Side-chain changes in a minibinder against a NADAR domain-containing protein

The starting design is a 68-residue minibinder of three helices, with a long loop between the first two. The prediction finds no reliable way to seat it on its target, a NADAR domain-containing protein from Agaricomycetidae.

Target sequence: MGLIISTITGCLSVDGDHAFTSGRSSRMVRHQHAKRTHKQRSGRILFYEKGKPYYEFTNFSPHDVVYHGKRYPTSEHLFQAFKFIDAHPHIAERIRTCSEKPMVAFDEAHMYQGLVRADWSHVHIDKMETALRLKFTQHADLKRLLLGTRSAELVEDSPRDWFWGIGADGTGRNELGKALMRLRDEFRRNASNKSPHLKAARRARTSPRMAMQGFQA

Starting binder: MLTEKQELLIALDGFSRKLLEREGEPPYFDFLDYSPNEEEAAELIKKVFNSFSPEVQKEFIEYLKELE

All structures and outcomes here are computed predictions, unconfirmed by experiment. Each variant mutates the running best binder and replaces it only by coming out ahead.

Ala42Lys, in helix 2, comes out level with the start. A long, charged side chain replaces a methyl group, but the binder still has no dependable placement.

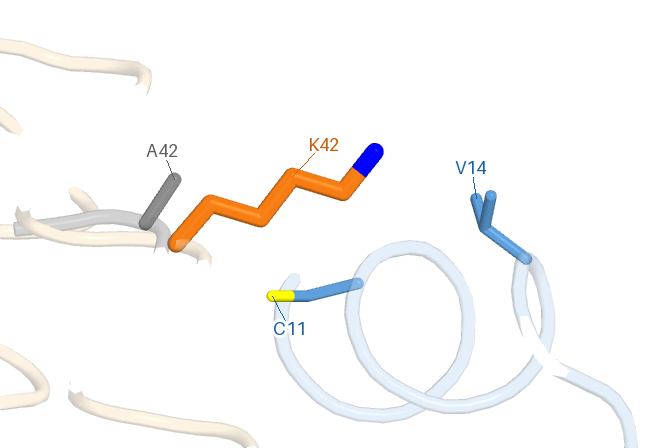
Ala42Lys, with the old side chain gray, the new one orange, and target residues Cys11 and Val14 blue. Here and below, any dashes link polar atoms that lie close in one sampled model; the text counts only contacts that most of the models share.

Pro27Gly, in the long loop, makes no appreciable difference in the prediction. Glycine frees the backbone from proline's ring, and here it only grazes the target's Tyr48.

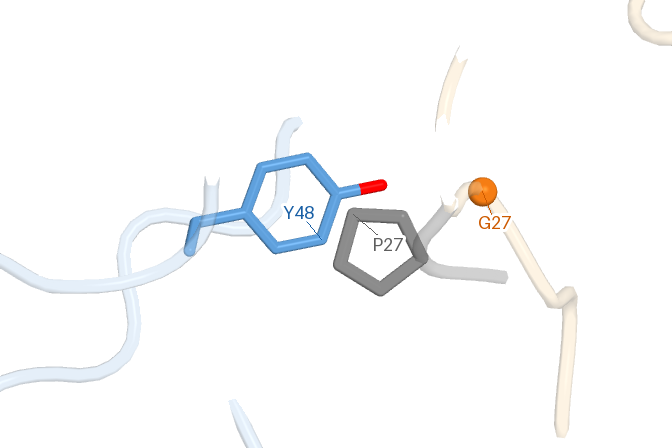
Pro27Gly with the target's Tyr48.

With Glu7Lys, in helix 1, the design ranks about where it did. The charge is reversed, but the lysine finds no lasting partner on the target.

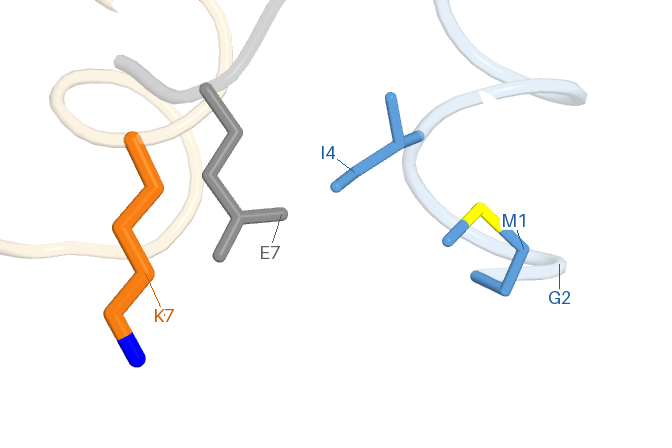
Glu7Lys with target residues Met1, Gly2 and Ile4.

Ser16Ala + Glu25Met + Tyr34Phe comes out even with the start. Removing polar groups from helix 1 and the loop leaves the binder's position unresolved.

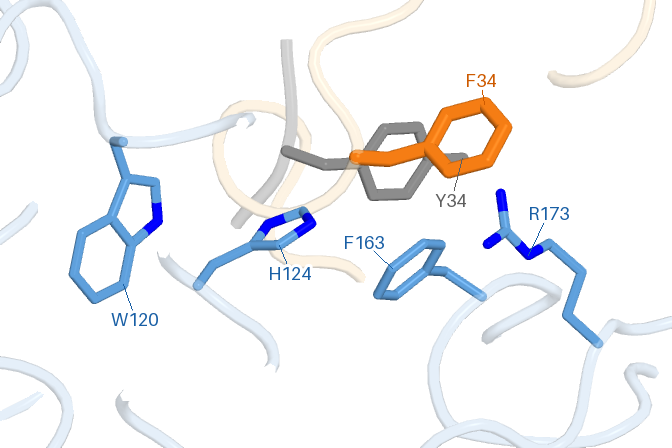
Tyr34Phe with target residues Trp120, His124, Phe163 and Arg173.

Leu44Ile, in helix 2, comes out neither ahead nor behind. The side chain stays hydrophobic and changes only its branching, and neither version docks convincingly.

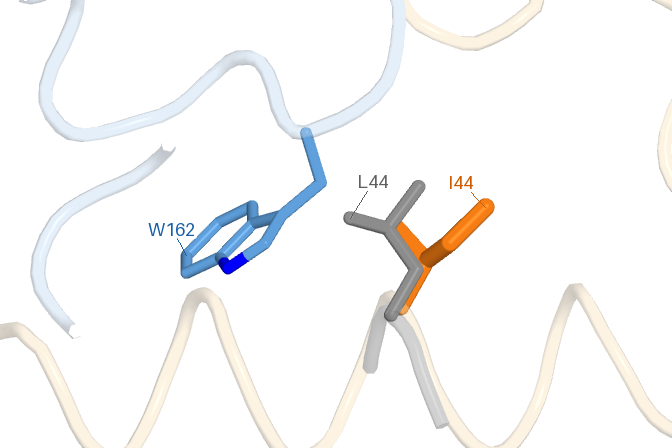
Leu44Ile with the target's Trp162.

Glu55Ser leaves the ranking essentially unchanged. Helix 3 loses a negative charge, and the placement remains too uncertain to assign contacts.

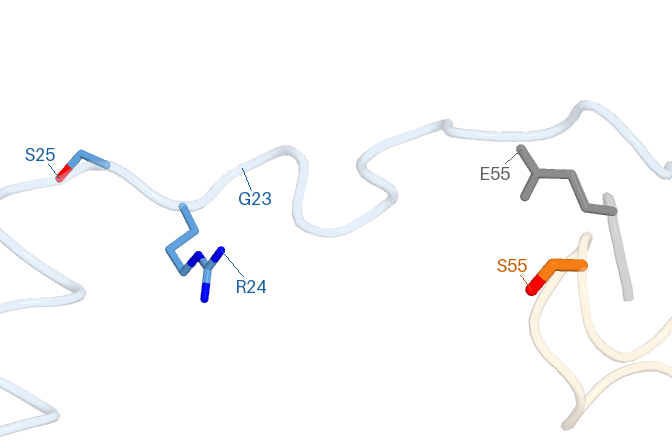
Glu55Ser with target residues Gly23, Arg24 and Ser25.

Phe29Leu + Tyr34Phe + Val56Asp comes out level, so the start remains the running best. In the binder's loop, Phe34 rests against the target's Phe163, and Leu29 brushes target Phe106 and Arg160. Asp56, in helix 3, has no consistent partner. Contacts can thus appear without improving a design.

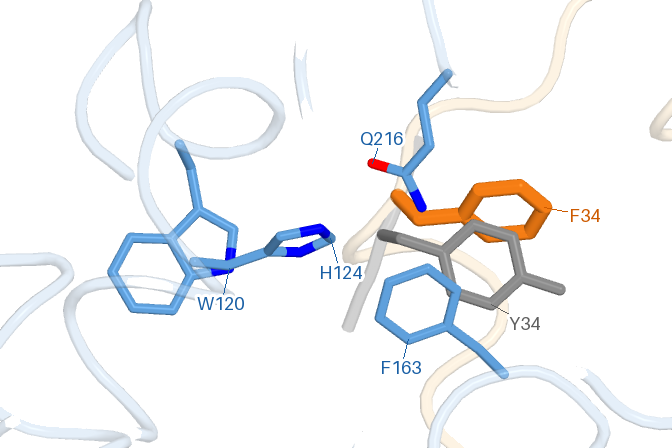
Tyr34Phe with target residues Trp120, His124, Phe163 and Gln216.

Glu7Lys + Leu20Ala + Val56Asp comes out ahead in the prediction, and all three mutations are carried forward. Ala20, in helix 1, lightly touches the target's Arg160, while Lys7 and Asp56 hold no steady contact. The smaller side chain may make room for that arginine. However, although the other two mutations appeared earlier without benefit, Leu20Ala is not tested alone.

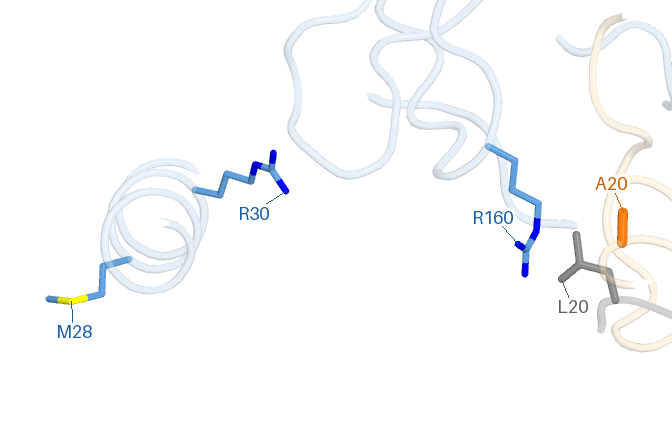
Leu20Ala with target residues Met28, Arg30 and Arg160.

The prediction puts Phe31Tyr + Ala42Lys + Asp56Val ahead, making it the running best. None of the replaced residues had a stable contact. Now Tyr31, with its added hydroxyl, hydrogen-bonds from the loop to the backbone of target Arg160, and the longer Lys42 reaches target Cys11. The restored Val56 stays unengaged. Either new contact could contribute, and the gain comes despite binder Leu8 and Leu64 losing their packing against target Ile4 and Ile5, respectively.

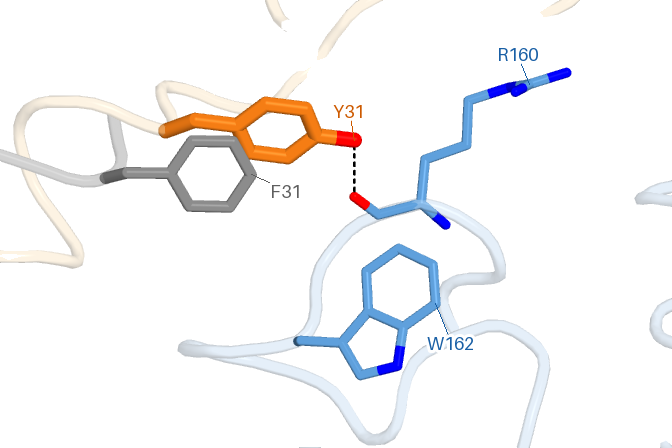
Phe31Tyr with target residues Arg160 and Trp162.

Lys47Glu + Asn50Met + Lys65Ser comes out far behind, with no reliable placement. In the running best, helix 2 lays Lys47 against target Trp162, with a hydrogen bond to target Thr171, and Asn50 against target Ala19. Lys65, in helix 3, has no regular partner. Glutamate probably suits the tryptophan ring less well than lysine does, though the mutations cannot be separated.

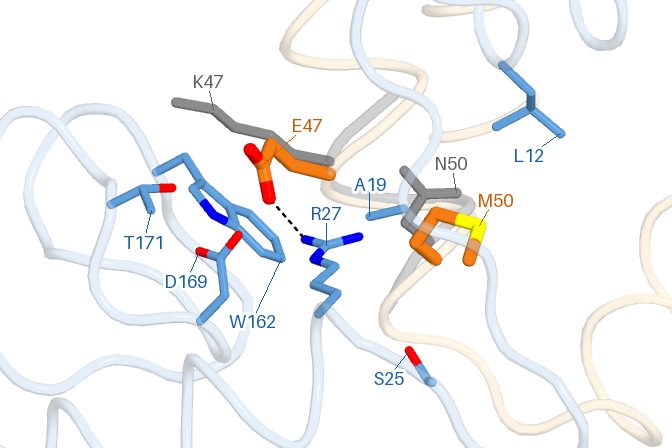
Lys47Glu + Asn50Met with target residues including Ala19, Trp162, Asp169 and Thr171.

Glu25Met + Lys42Ala + Leu44Glu falls far behind in the prediction and no longer docks clearly. Glu25 had formed a salt bridge from the loop to target Arg160, while Lys42 met target Cys11 and Leu44 met target Trp162. Each change could hurt: methionine cannot pair charges, alanine has little reach, and glutamate brings charge to a hydrophobic contact.

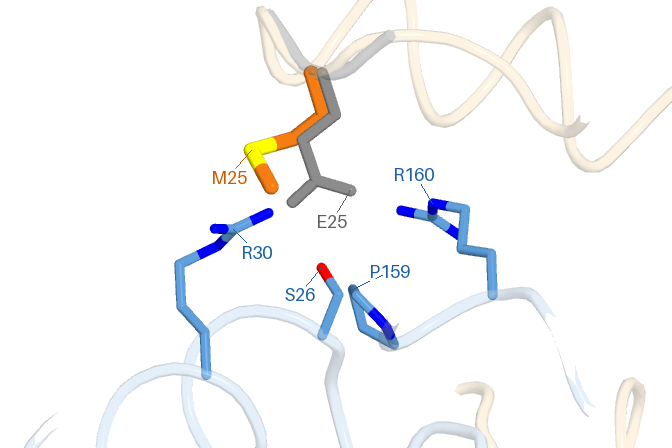
Glu25Met laid onto the earlier design's pose, with target residues Ser26, Arg30, Pro159 and Arg160.

Glu23Tyr + Tyr34Ile + Phe52Gln comes out behind by a wide margin, its position uncertain. Glu23, in helix 1, had made another salt bridge to target Arg160. Tyr34 had hydrogen-bonded to the target's Asp161 while nestling against that residue, Phe163 and Trp164. Phe52, in the loop after helix 2, had no firm contact. Losing the charge pair or the tyrosine's ring and hydroxyl could matter, but no single cause is isolated.

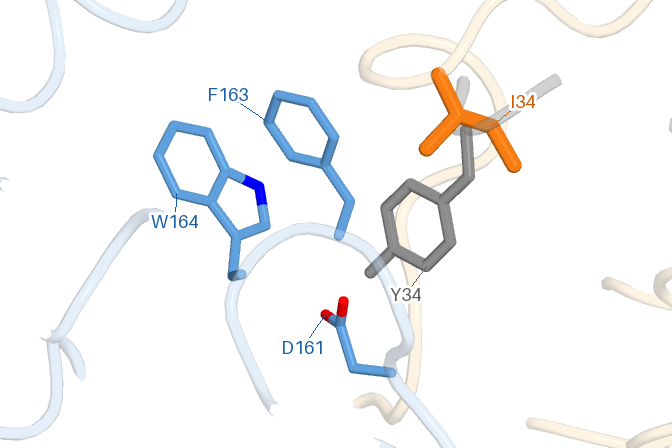
Tyr34Ile with target residues Asp161, Phe163 and Trp164.

With Tyr31Phe + Leu44Val + Leu64Gln, the design drops far behind and loses its defined seat. Phenylalanine lacks a hydroxyl to offer the backbone of target Arg160, and valine shortens the side chain that met target Trp162. In helix 3, polar glutamine replaces a leucine that lay against target Ile4 and Ile8. Any of these may contribute.

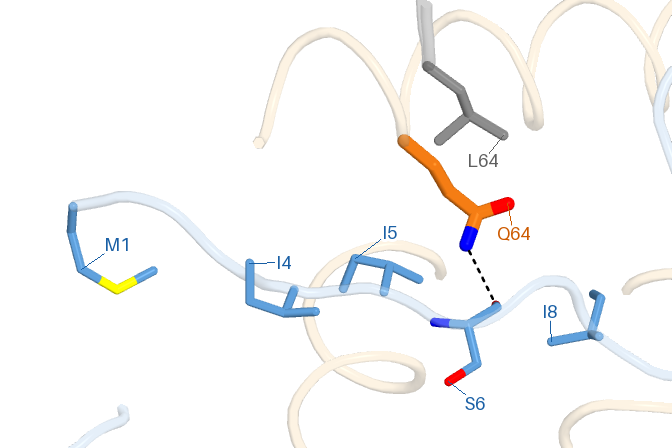
Leu64Gln with target residues including Ile4, Ile5 and Ile8.

Pro27Gly, made on the present running best, comes out far ahead and is kept. Proline only skimmed target Phe106, and glycine just skims target Met103 and Phe106, so local contacts explain little. Elsewhere, binder Leu8 regains target Ile4 and binder Leu64 regains target Ile5. A more flexible loop may let the helices settle better. The same mutation did nothing appreciable for the start, so its value depends on the surrounding sequence.

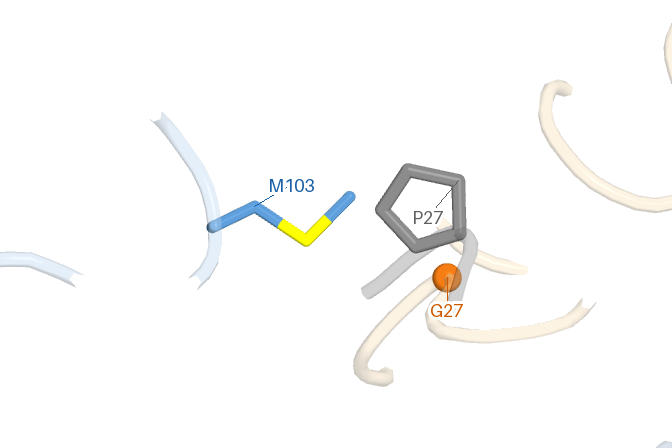
Pro27Gly with the target's Met103.

Leu8Ala + Phe29Met + Lys42Ala lands far behind in the prediction. In helix 1, Leu8 covered target Ile4, Thr7 and Ile8, whereas alanine misses Ile4. Met29 keeps the phenylalanine's contacts with target Arg160 and Asp161, but Ala42 scarcely reaches target Cys11. Binder Glu4 also leaves target Leu3, and binder Tyr28 loses its hydrogen bond to target Met103. New contacts form elsewhere with the target's Ile4, Met103 and Tyr48, but apparently do not compensate.

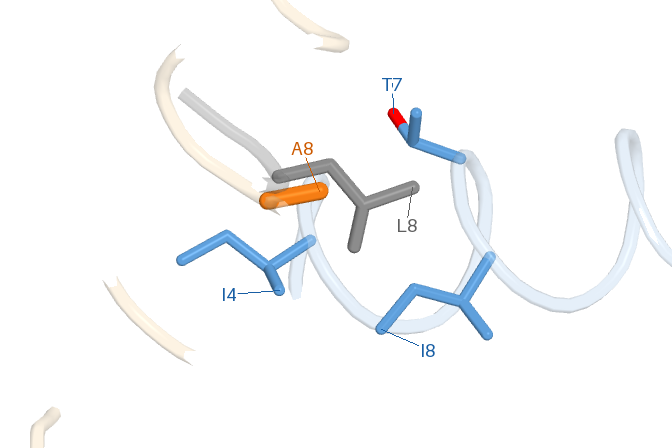
Leu8Ala with target residues Ile4, Thr7 and Ile8.

The prediction places Lys5Glu + Ala20Leu + Tyr31Phe far behind, without a trustworthy pose. The variant reverses the charge of a helix 1 residue that lay against target Cys11, restores bulk beside target Arg160, and removes the hydroxyl available to that arginine's backbone. This fits a preference for Ala20 and Tyr31 in the binder without proving either.

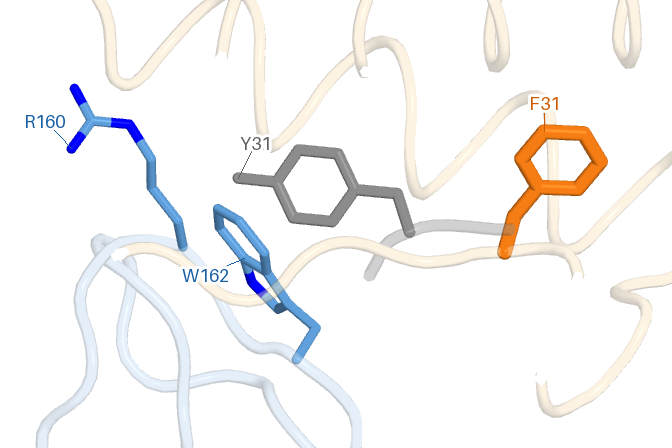
Tyr31Phe with target residues Arg160 and Trp162.

Phe52Val comes out far behind. The phenylalanine had no persistent target contact, and valine merely grazes target Arg160, yet the binder shifts. Its Lys5 leaves target Cys11 and its Leu8 leaves target Thr7 and Ile8, while new contacts form with target Phe106, Gln113 and, through binder Ile45, Ile8. The aromatic ring may support the binder's own fold and so position the interface indirectly.

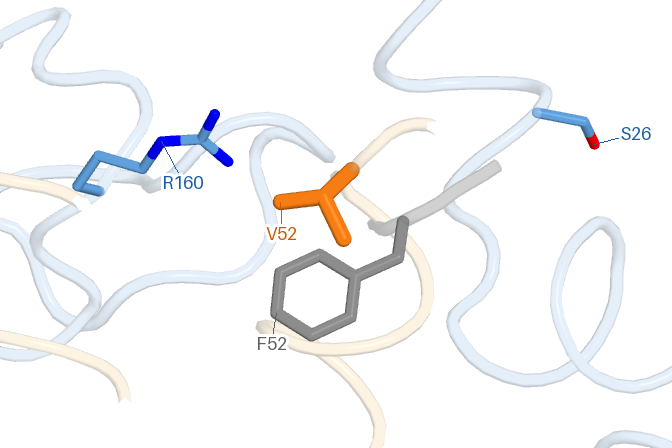
Phe52Val with target residues Ser26 and Arg160.

The best design overall is Glu7Lys + Leu20Ala + Pro27Gly + Phe31Tyr + Ala42Lys. It comes out far ahead of the start, with a confidently predicted interface.

Final binder: MLTEKQKLLIALDGFSRKLAEREGEPGYFDYLDYSPNEEEAKELIKKVFNSFSPEVQKEFIEYLKELE

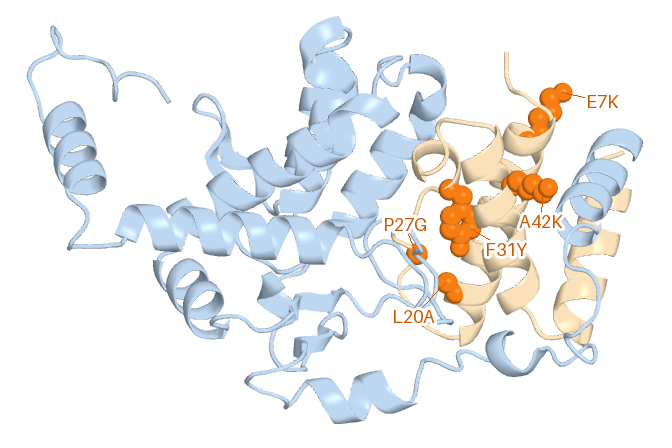
The final complex, with the target pale blue, the binder pale orange, and side chains that differ from the start as orange spheres.

Against this target, the predictions favor hydrophobic side chains along its N-terminal helix. Binder Leu8, Ile45, Phe49, Phe60 and Leu64 together cover target Ile4, Ile5, Ile8, Cys11 and Leu12, with the long binder side chains Lys5 and Lys42 also reaching Cys11. The target's Trp162 takes further packing from binder Leu44, Lys47 and Val48.

In the binder's loop, they favor aromatic and acidic residues. Tyr28, Tyr31 and Tyr34 hydrogen-bond to target Met103, Arg160 and Asp161, respectively. Glu25 pairs with target Arg160, and Asp30 and Asp33 with target Lys83. Glycine at binder position 27 has the clearest individual benefit, seen with the other retained mutations present, while support for Ala20, Tyr31 and Lys42 comes only from combinations. The predictions argue for keeping the binder's Phe52 and, with less certainty about individual positions, against shortening the interface leucines, making them polar, or removing the tyrosine hydroxyls and salt bridges around target Arg160 and Asp161.